Nanobody substitutions against a CHCC-type zinc finger protein

The starting design was a 120-residue nanobody that had no reliably modelled position on its target, a zinc finger CHCC-type domain-containing protein from Alphaproteobacteria. All structures and binding effects here were predicted by computation, and none was measured.

Target sequence, possibly one domain of the protein: MADNIVPHFHNDAGVPVIEIGSHEFMCVGANPPFDHPHVFLDLGNDNEIICPYCSTLYRYAPDLAAGEARPPECVLKDVA

Starting nanobody: EVQLVESGGGLVQPGRSLTLSCAASGFSSSIHGHGWYRQAPGKQRELVAAISSFRPRIIDSVRGRFTISRDNAKNSIYLQMNSLRPEDTALYYCARIDVYDDYSYAKMYWGQGTQVTVSS

Computed backbone of the complex, before any changes:
């Protein structure tokens, strides 16, 4: 099981791609209560992955810190 | 035991159409997504189209030309490619992403690829 230290991302903005600074993360789809089941995604050796629930494309960007996303509003801030 | 088999690639002239097929077998997960990726020589693999429970998507460069669809009865996913251009030349891969309910974990699977070449 992924633990709560991985970043959580969403695509309320509906952008075509979310750039991220982490290889491991949770996709929540949208801000609650419209979120899909949270799913752990791991890029592995690939530079991008799609979410099986919402088809959001996540692409690794080495210039971003591990908890960051571009655009930055795609970071779910309520993960405490 | 799990298998993704692509077919339908070939050599075609610009402006023509092709339909790619991906047959899936051996999978047991009830929650899954699919994507078509392509890789041109010297480039990284890129997503072209995806289909899942909530939102289909198509990348901007092929919007209006490519369509993804699913036939659950045949366990198959299709990519309809119209108005093909030389820039679409690539090895096209079927991908599937299964979710395992017990772990809320997704695993990605790849086919072997089918070559599409668009040339005069």
């Amino acid at each position: 099981m992924a633990d709560n230290i991985v970043p959580h991302f969403h695509n309320d903005a509906g952008v075509p791609v979310i750039e991220i600074g982490s290889h491991e993360f949770m996709c929540v789809g949208a801000n609650p209560p419209f979120d899909h089941p949270h799913v752990f995604l791991d890029l592995g050796n690939d530079n991008e992955i799609i979410c099986p629930y919402c088809s959001t494309l996540y692409r690794y960007a080495p210039d971003l810190a591990a908890g960051e996303a571009r655009p930055p509003e795609c970071v779910l801030k309520d993960v405490a | 035991e799990v298998q993704l088999v692509e077919s339908g690639g070939g050599l075609v002239q610009p402006g023509r159409s092709l339909t790619l097929s991906c047959a899936a077998s051996g999978f047991s997960s009830s929650i899954h997504g699919h994507g078509w990726y392509r890789q041109a020589p010297g480039k990284q693999r890129e997503l072209v189209a995806a289909i899942s429970s909530f939102r289909p998507r198509i990348i901007d460069s092929v919007r209006g030309r490519f369509t993804i669809s699913r036939d659950n009865a045949k366990n198959s996913i299709y990519l309809q490619m119209n108005s093909l251009r030389p820039e679409d030349t690539a090895l096209y891969y079927c991908a599937r992403i299964d979710v395992y309910d017990d772990y809320s974990y997704a695993k990605m699977y790849w086919g072997q690829g089918t070559q599409v070449t668009v040339s005069s």

Residues were numbered sequentially along each chain, without an antibody numbering scheme. Each round made substitutions in the parent, meaning the best design up to that point, and was compared with it.

Round 1 made R55L in CDR2, and predicted binding stayed about the same. The nanobody found no definite placement with either the charged arginine or the hydrophobic leucine, so there were no contacts to interpret. The parent was kept.

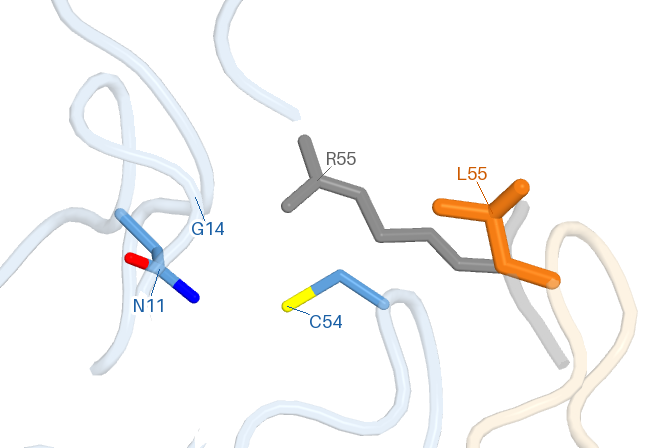
R55L near target Asn11, Gly14 and Cys54, with the old side chain in gray, the new one in orange and target residues in blue. Dashes in these pictures mark polar contacts in a single prediction; the text counts only contacts that most of the models share.

Round 2 made M108R in CDR3, and the variant was predicted to bind better. The nanobody now settled into a defined position, where its Arg108 formed a salt bridge with target Asp46, hydrogen-bonded to the backbone of target Leu43 and Glu48, and lay against target Ile49. Arginine offers a positive charge and hydrogen-bond donors that methionine lacks, which probably anchored it at this acidic stretch. M108R was carried forward.

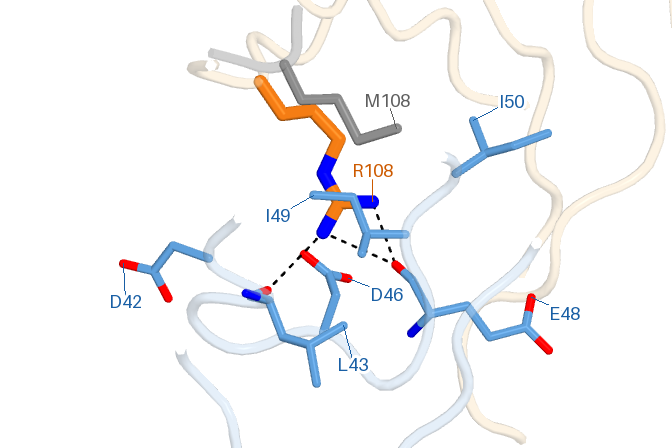
M108R among target Asp42, Leu43, Asp46, Glu48 and Ile49.

Round 3 combined S52Y, R57M, Y105F and R108V, and was predicted to bind far worse. The defined placement disappeared. In the parent, binder Ser52 and Arg57 had only grazed the target, while Tyr105 rested on target Phe40. Valine could supply none of the polar bonds of Arg108, making that loss the likeliest cause, though the round did not isolate it.

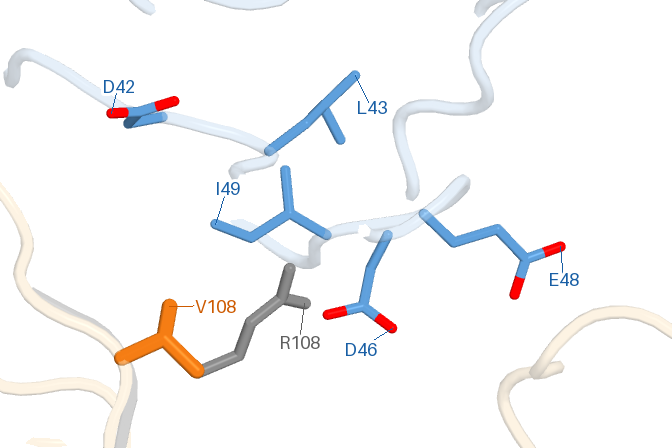
R108V laid onto the parent's pose, beside target Leu43, Asp46, Glu48 and Ile49.

With G33V in CDR1, the round 4 design was predicted to bind better. Binder Gly33 had scarcely reached target Pro52, whereas valine packed against both Ile50 and Pro52 of the target. Its branched side chain presumably covered nonpolar surface that glycine had left open. This variant became the parent.

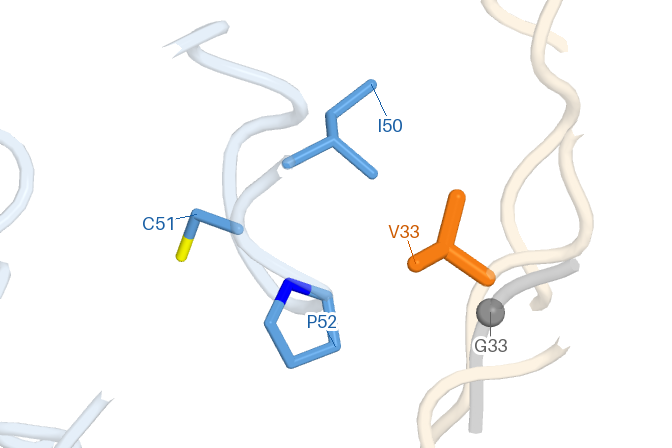
G33V beside target Ile50, Cys51 and Pro52.

Round 5 introduced S52E, I97D, A106L and R108S, and predicted binding was far worse, with no dependable placement. Binder Ile97 had lain on target Ile49, Ile50 and Pro52, a nonpolar patch poorly suited to aspartate. Binder Ser52 had made only glancing contact, and Ala106 had shared a backbone hydrogen bond with target Phe40. Losing Arg108 while adding negative charge near an acidic site plausibly hurt, but the effects could not be separated.

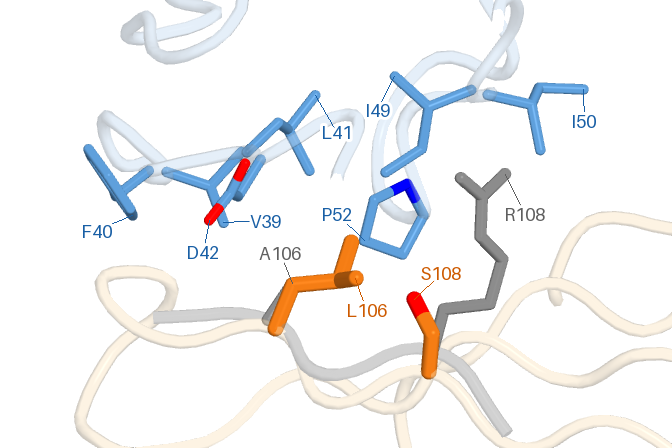
A106L and R108S laid onto the parent's pose, near target Phe40, Leu41, Asp42, Ile49 and Pro52.

Round 6 introduced S52T, I97T, V99A and Y103L, and the result was predicted to bind better. In CDR2, Thr52 hydrogen-bonded to and packed against target Ser55, which serine had merely brushed. In CDR3, Thr97 kept target Pro52 but gave up Ile49 and Ile50, and Ala99 still met target Pro52 and Tyr53. Binder Leu103 lost the tyrosine's faint contact with target Tyr53.

Elsewhere, binder Ile31 reached target Pro52, and the framework engaged target Glu48 through a hydrogen bond from Tyr37 and packing by Leu47. Smaller side chains at 97 and 99 may have let the nanobody seat more closely, although this round alone could credit no single substitution. All four were carried forward.

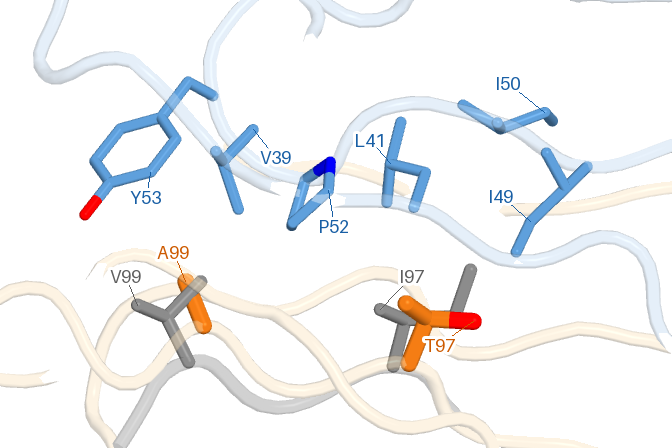
I97T and V99A facing target Val39, Leu41, Ile49, Ile50, Pro52 and Tyr53.

The round 7 variant, V33A, was predicted to bind worse. Alanine still touched target Ile50 and Pro52, while binder Ala106 lost its contact with Pro52 and binder Arg57 gained one with target Ser55. Since glycine had also fared worse than valine, the larger side chain probably filled this spot more completely. Val33 stayed.

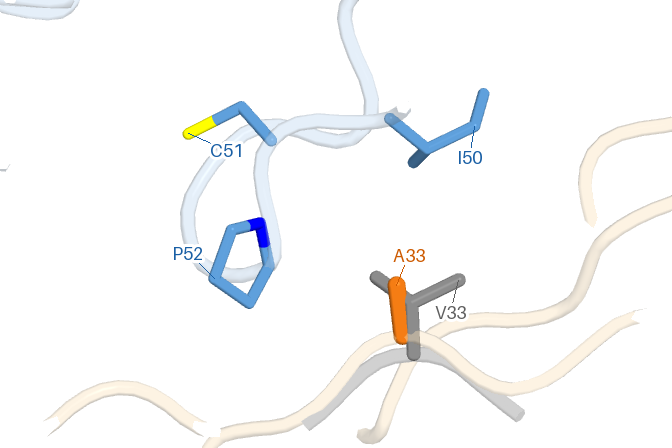
V33A beside target Ile50, Cys51 and Pro52.

In round 8, S104M in CDR3 left predicted binding essentially unchanged. Both residues made the same backbone-to-backbone hydrogen bond with target Phe40, a bond that needs no particular side chain, and methionine added no steady contact. Ser104 was retained.

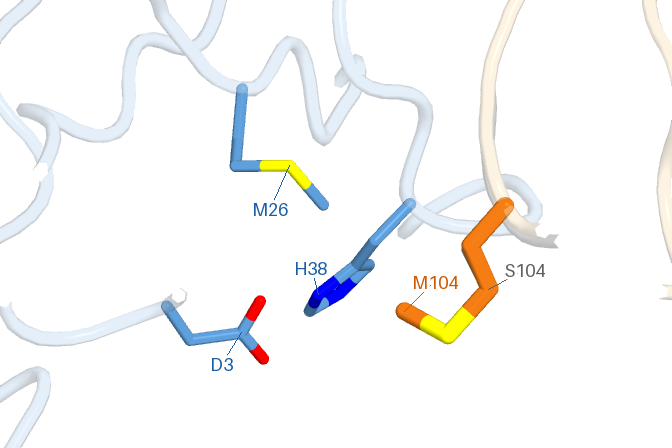
S104M near target Asp3, Met26 and His38.

Round 9 made R57S in CDR2 and was predicted to bind about as well as the parent. Arginine had hydrogen-bonded to the backbone of target Pro16 and Ser55 and leaned on target Ile50, whereas serine made no lasting contact. The contacts did not explain why this loss cost so little. The parent kept Arg57.

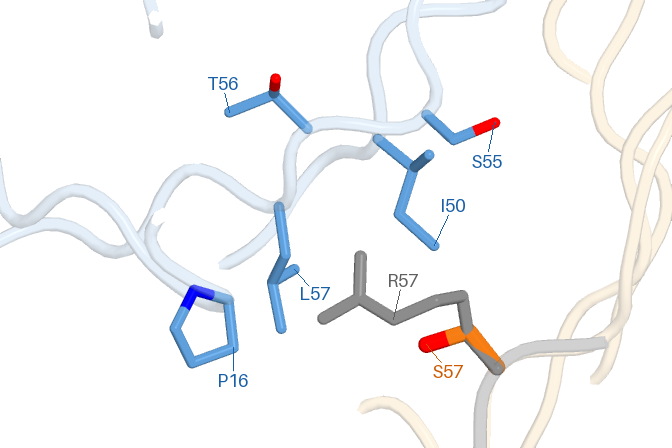
R57S near target Pro16, Ile50, Ser55 and Leu57.

Together, F54Y, R57E, T97R and Y105I in round 10 gave a design predicted to bind far worse. Binder position 54 remained marginal, Glu57 lost the arginine's hydrogen bonds, Arg97 met target Ile49 instead of Pro52, and Ile105 only skimmed target Val39 and Phe40. Hydrogen bonds from binder Tyr37 and Leu47 to target Glu48, and from binder Ala106 to target Phe40, also disappeared. The long, charged Arg97 may have pushed the surfaces apart, but it was never tried alone.

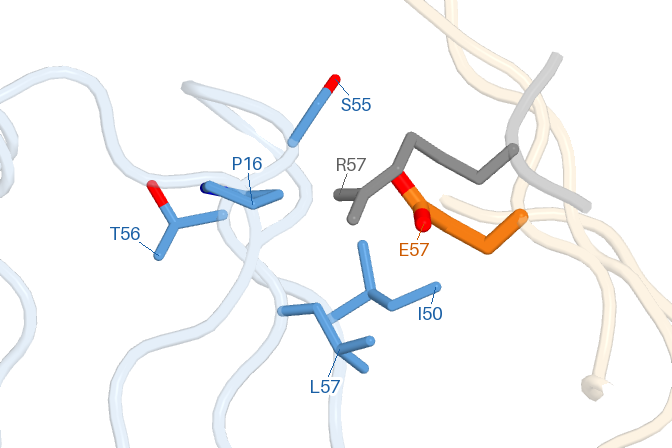
R57E near target Pro16, Ile50, Ser55 and Leu57.

Round 11 made A99F, and the nanobody was predicted to bind far worse. Alanine had sat against target Pro52 and Tyr53. The phenyl ring kept Pro52 but exchanged Tyr53 for target Val39 and Leu41, and binder Arg57 lost its hydrogen bond to the backbone of target Ser55. Although its neighbours were hydrophobic, the ring was probably too large to fit without shifting the interface. Ala99 stayed.

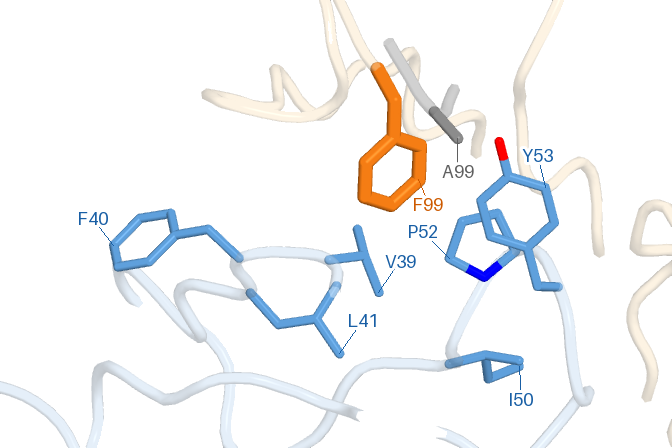
A99F among target Val39, Leu41, Pro52 and Tyr53.

For round 12, the substitutions were V33A, R57Y, T97I and S104G, and predicted binding was far worse. Binder Ala33 touched only target Pro52, Tyr57 traded the arginine's contacts for packing against target Leu57, and Ile97 spread over target Ile49, Ile50 and Pro52. Binder Gly104 kept the backbone bond to target Phe40. Target Ile50 lost contact with binder Leu47 and gained it with binder Ala50. V33A had been unfavorable alone and likely contributed, but the shares were unresolved.

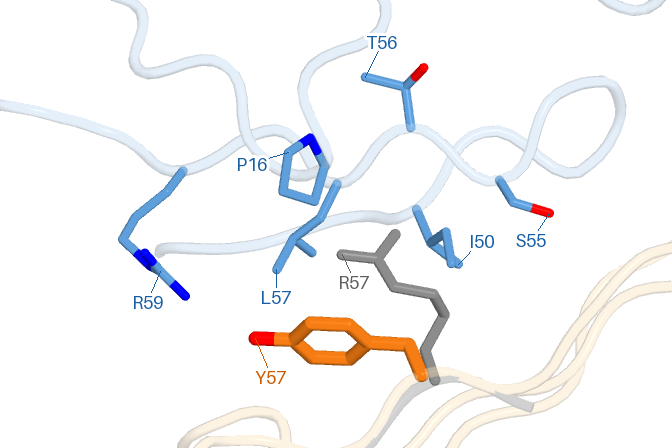
R57Y near target Pro16, Ile50, Ser55, Leu57 and Arg59.

Round 13 tried T97I alone, which was predicted to bind worse. Isoleucine added target Ile49 and Ile50 to the threonine's contact with Pro52. However, binder Tyr37 lost its hydrogen bond to target Glu48, binder Leu47 stopped packing against that residue, and binder Thr52 lost its hydrogen bond to target Ser55. These contacts had all appeared in round 6, suggesting that the smaller threonine allowed a fit worth more than the extra local packing. Thr97 was kept.

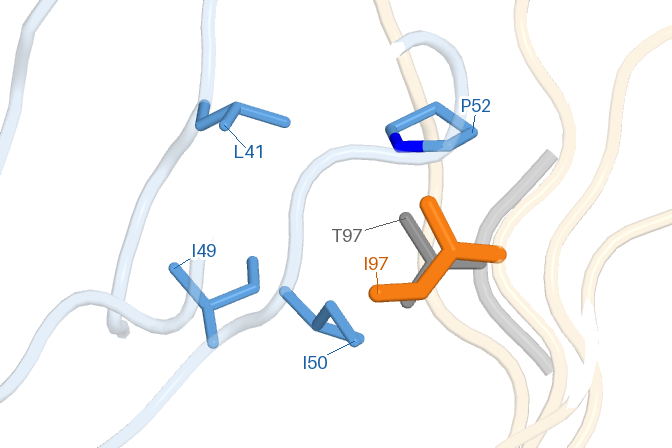
T97I facing target Leu41, Ile49, Ile50 and Pro52.

After R108P in round 14, the design was predicted to bind far worse. Proline held no steady contact, so the salt bridge to target Asp46, the bonds to the backbone of target Leu43 and Glu48, and the packing against target Ile49 were gone. Binder Tyr37 also lost its bond to target Glu48. This supported an anchoring role for Arg108, which stayed, though proline may additionally have distorted the loop.

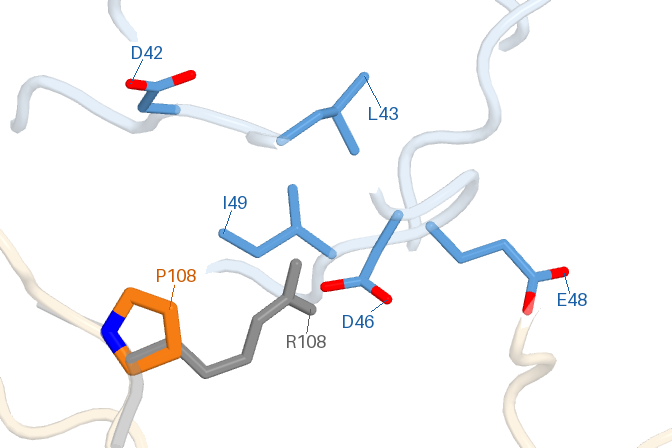
R108P among target Asp42, Leu43, Asp46, Glu48 and Ile49.

Y105V, in round 15, made no appreciable difference to predicted binding. Valine rested on target Phe40 as tyrosine had, and binder Gln44 gained a hydrogen bond to target Asn47. An aromatic ring therefore seemed unnecessary here. The parent was unchanged.

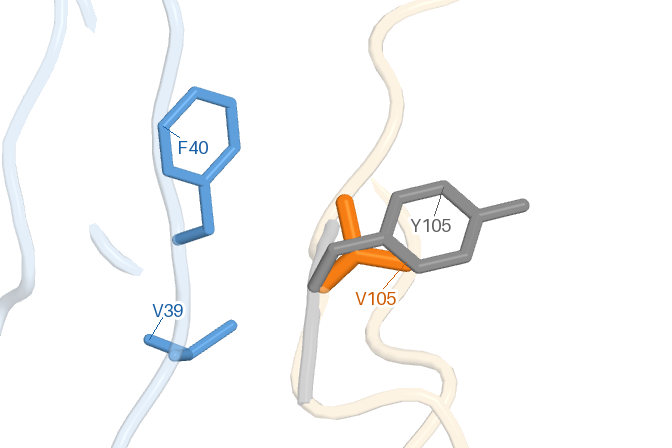
Y105V beside target Val39 and Phe40.

Round 16 combined I31L, T52V, F54Y and R57H, and was predicted to bind much like the parent. Binder Leu31 preserved the packing against target Pro52 and Tyr53. Val52 lost the hydrogen bond to target Ser55 but lay against it and Pro52, Tyr54 had no steady contact, and His57 kept only target Ile50. Binder Asp101 gained target Tyr53, while binder Thr97 lost Pro52. The changes may have been individually mild or may have offset one another, and none was adopted.

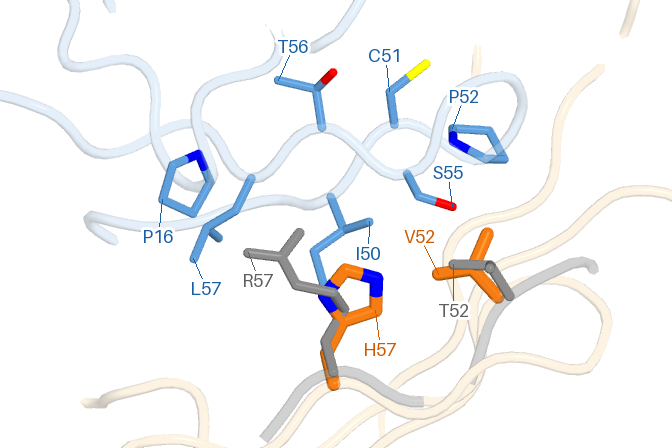
R57H and T52V near target Pro16, Ile50, Pro52, Ser55 and Leu57.

The best design overall came from round 6 and carried G33V, S52T, I97T, V99A, Y103L and M108R. It was predicted to bind far better than the starting nanobody, with a confidently modelled interface.

Final nanobody: EVQLVESGGGLVQPGRSLTLSCAASGFSSSIHVHGWYRQAPGKQRELVAAITSFRPRIIDSVRGRFTISRDNAKNSIYLQMNSLRPEDTALYYCARTDAYDDLSYAKRYWGQGTQVTVSS

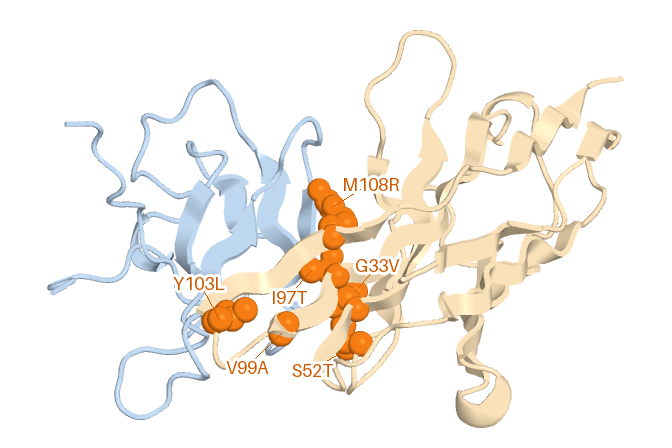
The whole final complex, with the target in pale blue, the binder in pale orange and the side chains that differ from the start as orange spheres.

Against this target, the predictions favored an arginine at binder position 108, reaching target Asp46 and the nearby backbone. They also favored a close fit around target Ile50, Pro52 and Tyr53, with valine at binder position 33, threonine at 97, a small residue such as alanine at 99 and an aliphatic one at 31. The binder backbone at 104 and 106 paired with target Phe40, while framework Tyr37, Gln44, Arg45, Leu47 and Trp110 met the target from Asn45 to Glu48. Binder positions 57, 104 and 105 each tolerated a quite different side chain. The predictions argued against replacing Arg108, shrinking Val33 or adding bulk at 97 or 99, even when the larger residue touched more of the target.